# Mutating an antibody against a bacterial ribonuclease P protein component

Target, the protein component of bacterial ribonuclease P: MSVSKRIYTSSFLCFASKNKNPVSEYIISISTKVQKSAVKRNRIKRIIREALRQLLPTLPSPVDCRIFVKKDCSGKKTQDVLKELEVLKTV

Starting Fv, with heavy chain (HC) and light chain (LC) each numbered sequentially: VH: EVQLVESGGGLVQPGGSLRLSCAASGFTFSDYLMHWVRQAPGKGLEWVASINTKVSSTSYADSVKGRFTISADTSKNTAYLQMNSLRAEDTAVYYCARGPKVVYDEDDPTYWGQGTLVTVSS VL: DIQMTQSPSSLSASVGDRVTITCRASQSIFAEFAWYQQKPGKAPKLLIYSATRLQSGVPSRFSGSRSGTDFTLTISSLQPEDFATYYCQQHFFYELTFGQGTKVEIK

Predicted starting complex, target first:
Amino acid sequence: MSVSKRIYTSSFLCFASKNKNPVSEYIISISTKVQKSAVKRNRIKRIIREALRQLLPTLPSPVDCRIFVKKDCSGKKTQDVLKELEVLKTV
Amino acid sequence: EVQLVESGGGLVQPGGSLRLSCAASGFTFSDYLMHWVRQAPGKGLEWVASINTKVSSTSYADSVKGRFTISADTSKNTAYLQMNSLRAEDTAVYYCARGPKVVYDEDDPTYWGQGTLVTVSS
Amino acid sequence: DIQMTQSPSSLSASVGDRVTITCRASQSIFAEFAWYQQKPGKAPKLLIYSATRLQSGVPSRFSGSRSGTDFTLTISSLQPEDFATYYCQQHFFYELTFGQGTKVEIK
């Protein structure tokens, strides 16, 4: 029975577990309560996807993760989000 | 064993300030969220503030934003609640609580202190 | 904000009765949820954590269950020491939300 690791960051709540597939998979969830603008929500998703694209191949094994965006990070750069998500290396 | 001991409560006039302390032991302090929760006389439980010392992040209830500050000194295993511009409605027993691990792969129970009373009265 | 709607607000029961208290979250919180018991003048006591896990030292007559966003505390056979107020609590992110409480009184 796989148990998800729960990780609190400043902007995100992450649920992550090791998977058996050769590549990592992820889902990004953003509420309109965090950001009402669809354009800005899509920007947040793009920033997170790019950070994950750089981070996930560096992990010891592939992971499945679900990322809940809890603070508006539409003004952040990919490197800021990447640094925040580096905690995924502990999975 | 996990222990949480609150101190610093007392009587203060409206508009005054008070600093609460929560001395913690029995666990790795920086691994857990820490919370302040209060209970006014005869009322239910109300969350006040939380701190994640590993990533230096805080969160506050709307009722205390701008007036209260949660902080911690990890070298002393102590969380603090600085309460400014106190109002009569802030009168309550204030509890500190150890929340979930910041990186959580097994369920941990929460732990609460005994509480410290803050009375805001003219 | 995540709202926790707890019911009933009070109930009367006799020793030996089966008691059920419910709490509904306004959104999915998975199992980031706990039940507490509180007696007058005392700090809240953890009964159930992670929605279904019994805390050490809590009698087995207490149990918790989860169905989606609906959470239930059951006391299978009420004892004299169980007359108290019960609170549900979520901890999905940093902020906590408590139900308004259920006072369990002797009939």

All structures and effects described here came from computational prediction, and none was confirmed by experiment.

## HC V102F

HC V102F, in CDR-H3, was predicted to impair binding relative to the starting design, which served as the first template. The valine had formed a backbone-to-backbone hydrogen bond with Y8, in a target strand. With phenylalanine, the complex could not be modelled reliably. A large ring may have been hard to accommodate where two backbones lay so close.

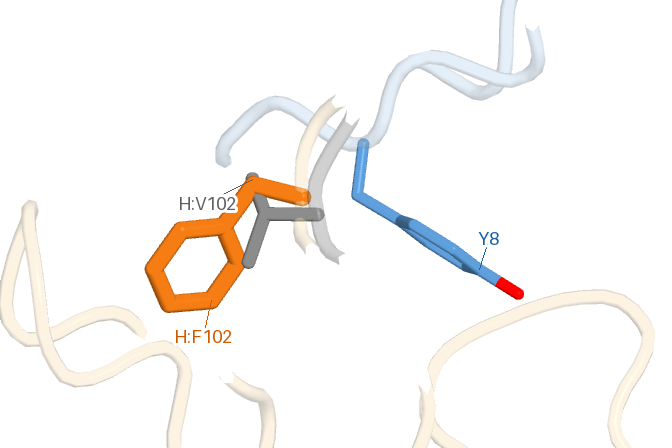
HC V102F beside target Y8, with the old side chain in gray, the new one in orange and target residues in blue. In every panel, a dashed line is a polar contact in that particular model; some don't hold up in repeat predictions, and the text doesn't count them.

## HC T58V

The predicted effect of HC T58V was neutral, so the template stayed. This CDR-H2 threonine only grazed K71, in a target loop. Valine, similar in shape but lacking the hydroxyl, made a backbone hydrogen bond to that lysine, to no clear benefit.

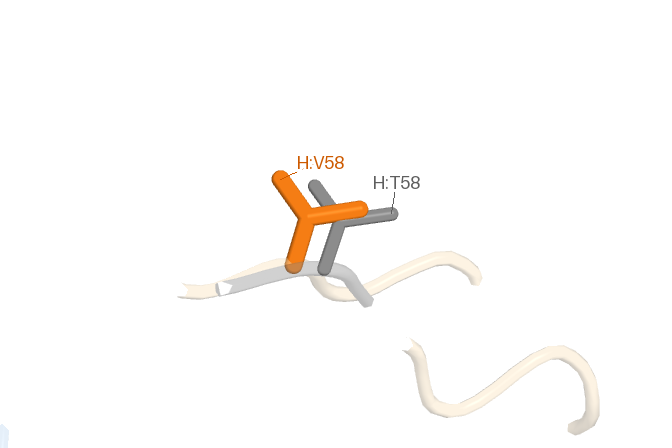
HC T58V, with no target residue near enough to be drawn.

## HC T58Q

HC T58Q also left predicted binding about the same and was not kept. Glutamine made the same backbone hydrogen bond to target K71. That a small nonpolar residue and a longer polar one behaved alike suggested that this side chain mattered little.

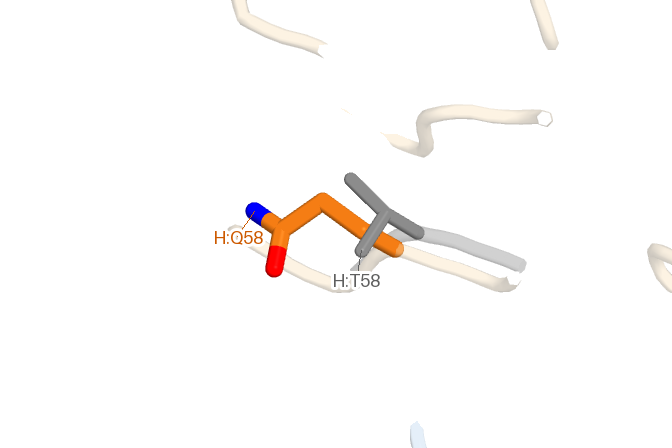
HC T58Q, with no target residue close enough to appear.

## HC D105G

Removing a CDR-H3 side chain with HC D105G had little predicted effect, and the template was unchanged. The aspartate had rested against target K5 in a salt bridge, whereas glycine hardly reached it. HC Y104 picked up contact with K5, while HC N52 lost its hydrogen bond to the target Y8 backbone and HC V103 left target I7. The salt bridge appeared dispensable.

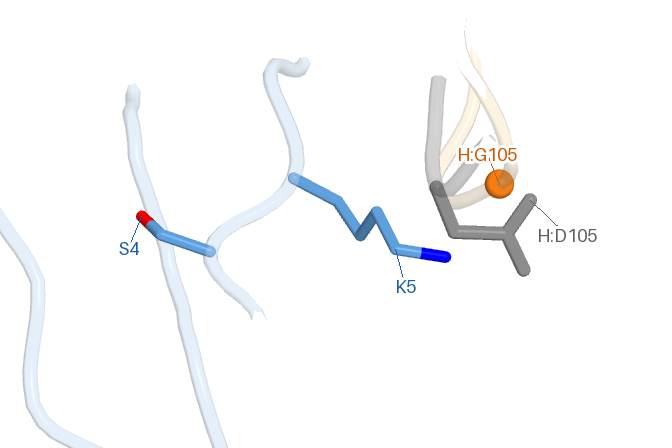
HC D105G with target S4 and K5.

## HC Y104T

HC Y104T was predicted to stabilize the complex and became the template. The CDR-H3 tyrosine had lain against target R6 while their backbones shared a hydrogen bond. Threonine kept the bond and gave up the side-chain contact. Its branched side chain favors extended backbones, which may have suited pairing with a target strand.

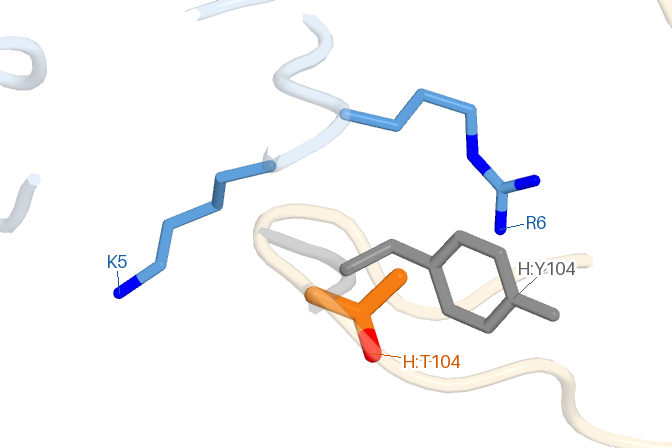
HC Y104T with target K5 and R6.

## HC T104Y and LC F93P

Combining HC T104Y with LC F93P had a strongly negative predicted effect, and the pair was discarded. The restored tyrosine touched target R6 but lacked the backbone bond. In CDR-L3, LC F93 had spanned target Y8, S11, F12, L13, K70 and K71, while proline reached only L13 and F68. Hydrogen bonds also shifted, with LC Y94 losing its link to target T9.

The reversion undid an earlier gain, and proline probably added to the cost by shrinking the contact surface and constraining the loop, though it was never tried alone.

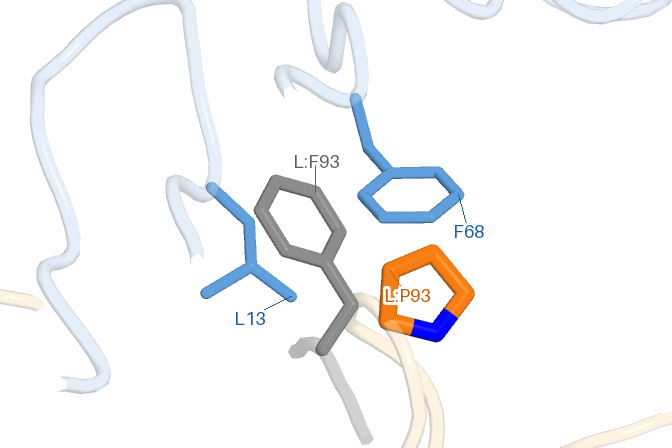
LC F93P with target L13 and F68, the old binder overlaid on the new pose.

## LC E32Q

LC E32Q, in CDR-L1, was predicted to improve binding and was carried forward. Glutamate had formed a salt bridge with target R6. Glutamine stayed against the arginine and hydrogen bonded to it instead, and LC D1 gained a backbone hydrogen bond to target K33. Since HC D107 had paired with R6 from the start, a second negative charge may have offered less than a neutral amide, which is cheaper to bury.

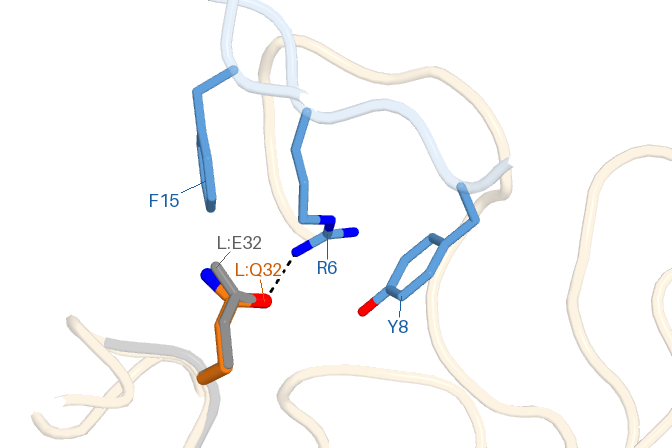
LC E32Q with target R6, Y8 and F15.

## HC V55L and LC Q32E

Together, HC V55L and LC Q32E were predicted to destabilize the complex greatly, so neither was kept. In CDR-H2, valine had just brushed target T9 and S10, and leucine settled against T9. Glutamate restored the salt bridge to target R6, while HC K101 lost its backbone hydrogen bond to that residue. The result fitted a preference for glutamine at LC 32, but leucine's share of the loss remained unknown.

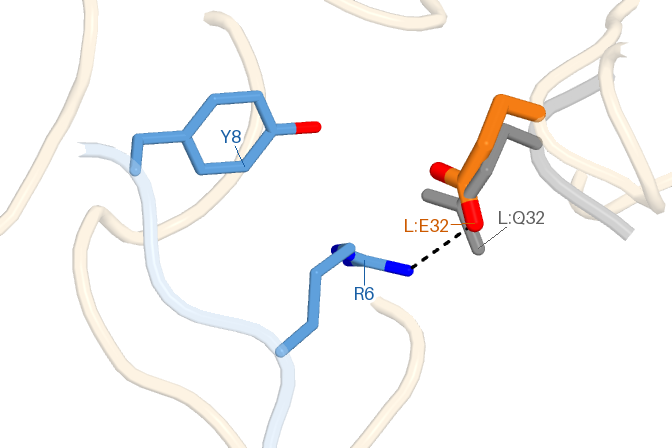
LC Q32E with target R6 and Y8.

## HC N52L and LC Y94G

The predicted effect of HC N52L with LC Y94G was positive, and this variant became the template. In CDR-H2, asparagine's hydrogen bond to the target Y8 backbone gave way to a leucine contact with T9. In CDR-L3, tyrosine had leaned on target Y8 and bonded to the T9 backbone, whereas glycine scarcely met Y8.

The surroundings adjusted. HC V102 now nestled against target Y8, HC D105 regained its salt bridge with K5, and LC F93 left Y8 and S11 and reached F68. The bond from LC D1 to target K33 disappeared. Removing the tyrosine may have made room for a better fit, but neither mutation could be credited separately.

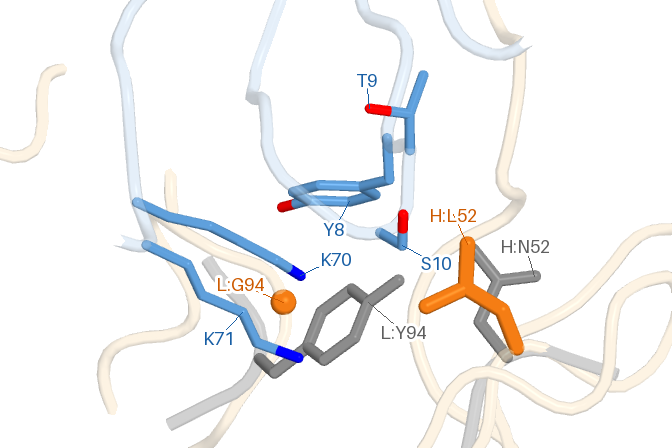
LC Y94G and HC N52L with target Y8, T9, S10, K70 and K71.

## HC K101F

HC K101F was predicted to impair binding severely and was dropped. Phenylalanine preserved this CDR-H3 lysine's backbone hydrogen bond to target R6, and HC P100 gained contact with R6. However, HC L52 lost target T9, HC T58 lost its bond to K71, and LC Q32 lost the bond it by then made to Y8. Such scattered losses suggested that the lysine helped position the binder as a whole.

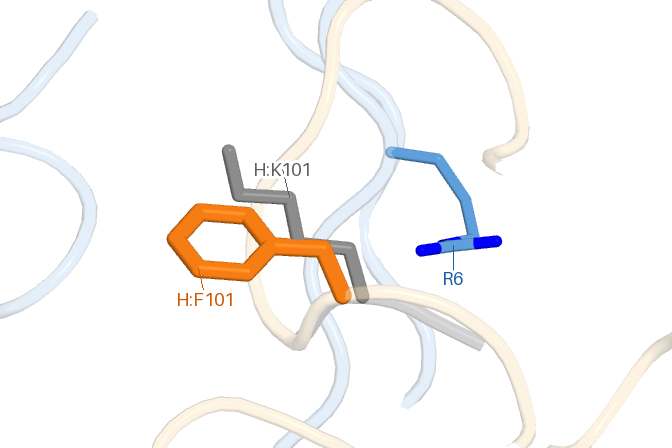
HC K101F with target R6.

## LC F93Y

Adding a hydroxyl through LC F93Y had a negative predicted effect, so phenylalanine stayed. It had touched target L13, F68, V69 and K70, with a backbone hydrogen bond to K70. Tyrosine retained that bond and the L13 and K70 contacts but lost F68 and V69. A polar tip probably fitted poorly against these hydrophobic strand residues.

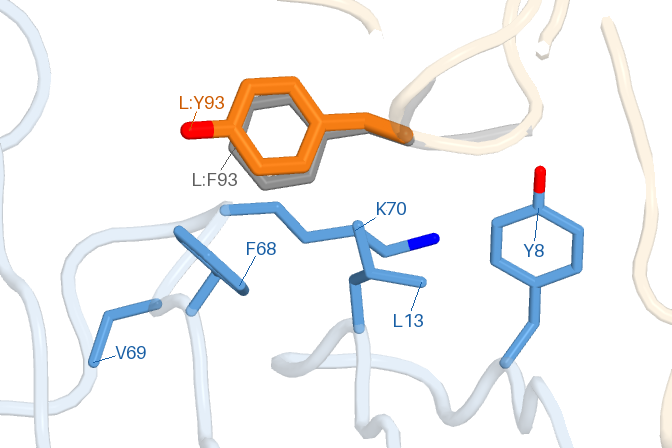
LC F93Y with target Y8, L13, F68, V69 and K70.

## HC D107N

HC D107N was predicted to destabilize the complex and was set aside. The CDR-H3 aspartate had formed a salt bridge with target R6, but asparagine found no lasting contact. The salt bridge from HC D105 to target K5 and the hydrogen bond from LC Q32 to Y8 also vanished. With the two side chains so close in size, the lost charge was the likely cause.

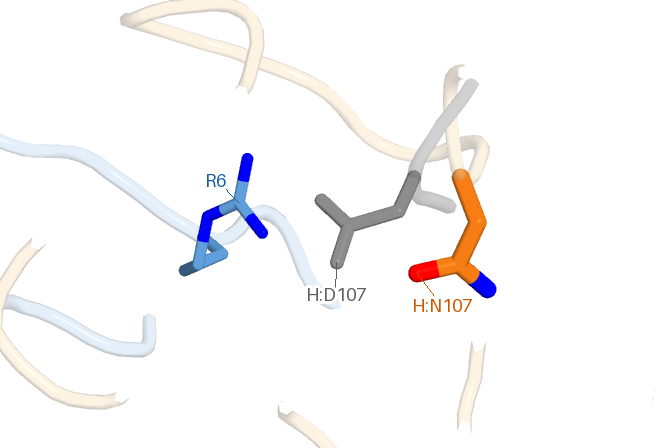
HC D107N with target R6.

## HC D105Y

Predicted binding hardly changed with HC D105Y, and the template was retained. Aspartate had touched target V3 and formed a salt bridge with K5. Tyrosine spread across V3, S4 and K5, and HC V103 also reached K5. As with glycine, losing this charge seemed harmless, and the broader contact brought no evident gain.

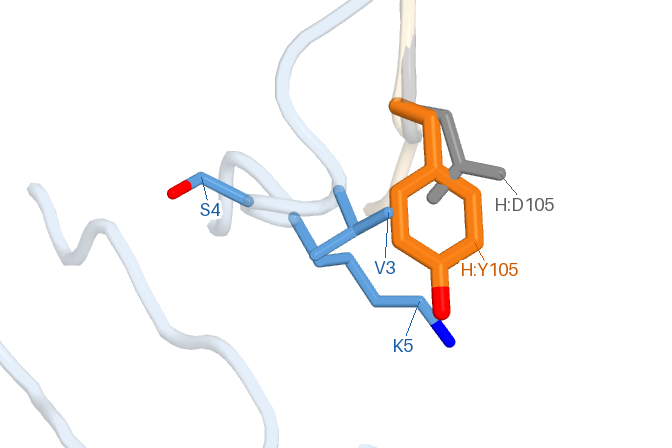
HC D105Y with target V3, S4 and K5.

## HC K101D

The charge reversal HC K101D had a large negative predicted effect and was not adopted. Lysine's backbone hydrogen bond to target R6 was replaced by only glancing contact with R6 and Y8. HC L52 lost target T9, and both HC V102's side-chain contact and LC Q32's hydrogen bond with Y8 disappeared. Aspartate and phenylalanine alike may have lacked the length, flexibility or positive charge needed to hold CDR-H3 in shape.

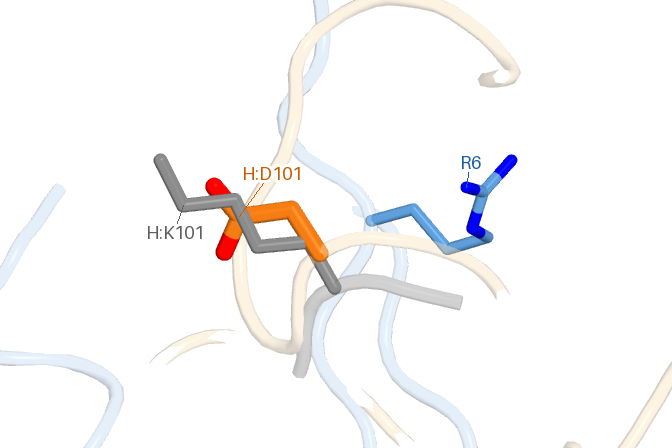
HC K101D with target R6.

## HC D107Y

HC D107Y was predicted to destabilize the complex substantially, leaving the template in place. Tyrosine gave up the salt bridge to target R6 and held no consistent contact. HC K101 lost its bond to R6, and LC Q32 and LC F92 lost theirs to target Y8. New contacts from HC L52 to target S10 and LC E95 to K70 did not compensate. Bulk may have compounded the loss of charge already seen with asparagine.

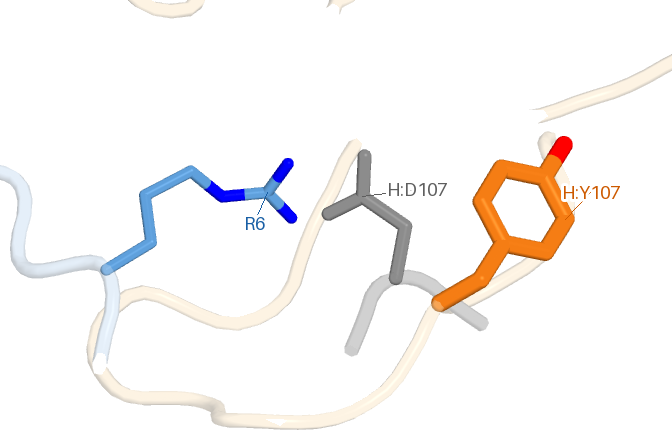
HC D107Y with target R6.

## HC L52F and LC Q32P

Pairing HC L52F with LC Q32P was predicted to impair binding sharply, and the variant was rejected. Leucine had rested on target T9 and glutamine had hydrogen bonded to Y8, but the new model was too uncertain to assign contacts. Phenylalanine might have crowded the target loop, and proline lacks glutamine's hydrogen-bonding side chain. Either or both could have been responsible.

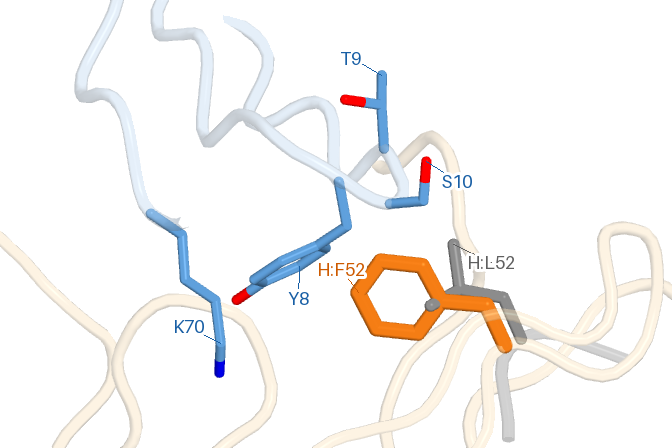
HC L52F with target Y8, T9, S10 and K70.

## HC K101D and LC F30I

For HC K101D combined with LC F30I, the predicted effect was strongly negative, and the template stayed. The lysine had bonded through its backbone to target R6, and the CDR-L1 phenylalanine had lain against target F15 and F68. No dependable arrangement of the complex emerged. Isoleucine removed an aromatic partner for those rings, but HC K101D was already very costly alone, so the effect of LC F30I remained unclear.

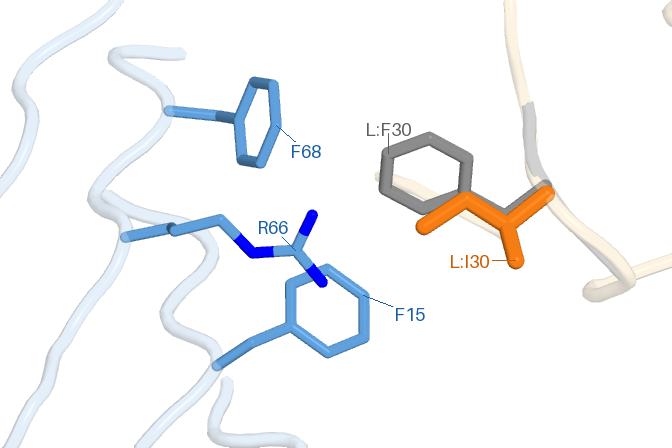
LC F30I with target F15, R66 and F68, the variant overlaid on the earlier design's pose.

## HC S57T

HC S57T, in CDR-H2, was predicted to leave binding essentially unchanged and was not carried forward. Threonine kept serine's contact with target S10 and added a hydrogen bond to it, while HC T58 lost its backbone bond to target K71. One polar contact may simply have offset the other.

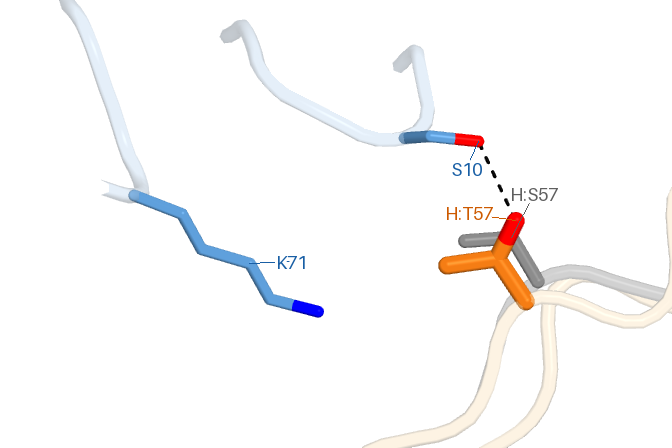
HC S57T with target S10 and K71.

## The final design

The best design carried HC N52L, HC Y104T, LC E32Q and LC Y94G. It was predicted to bind far better than the starting antibody, with a confidently modelled interface.

Final sequence: VH: EVQLVESGGGLVQPGGSLRLSCAASGFTFSDYLMHWVRQAPGKGLEWVASILTKVSSTSYADSVKGRFTISADTSKNTAYLQMNSLRAEDTAVYYCARGPKVVTDEDDPTYWGQGTLVTVSS VL: DIQMTQSPSSLSASVGDRVTITCRASQSIFAQFAWYQQKPGKAPKLLIYSATRLQSGVPSRFSGSRSGTDFTLTISSLQPEDFATYYCQQHFFGELTFGQGTKVEIK

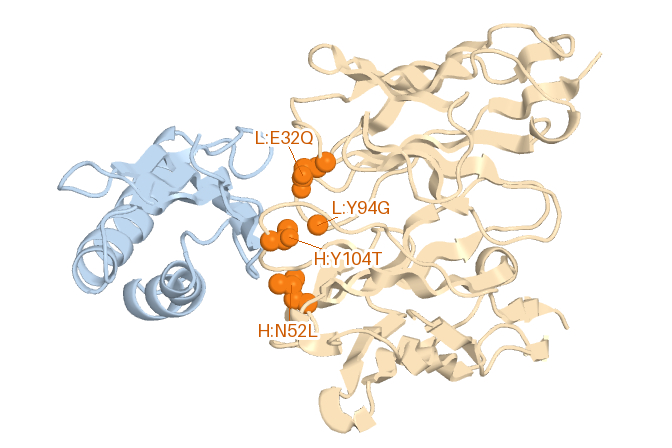
The whole final complex, with the target in pale blue, the binder in pale orange and side chains that differ from the start as orange spheres.

## What this target wants from a binder

The predictions favored a CDR-H3 that paired with the target strand from R6 to Y8, through backbone hydrogen bonds from HC 101, 102 and 104. Lysine was preferred at HC 101, and compact, branched residues did better than aromatic ones at HC 102 and 104. Target R6 called for a negative charge at HC 107, while neutral glutamine suited LC 32. Target Y8 was a hub, cradled by HC L33, P100 and V102 and hydrogen bonded by LC Q32, H91 and F92.

The hydrophobic target patch of L13, F15, F68 and V69 was covered by phenylalanines at LC 30, 92 and 93, although only LC 93 was tested alone. Near target Y8 and T9, leucine at HC 52 and glycine at LC 94 were favored as a pair. HC 57, 58 and 105 tolerated the substitutions tried without benefiting from them.

The predictions argued against a bulky ring at HC 101 or 102, an acid at HC 101 or LC 32, a hydroxyl on LC F93 and loss of the charge at HC 107. Both proline-containing variants also fared very poorly, though each carried a second mutation.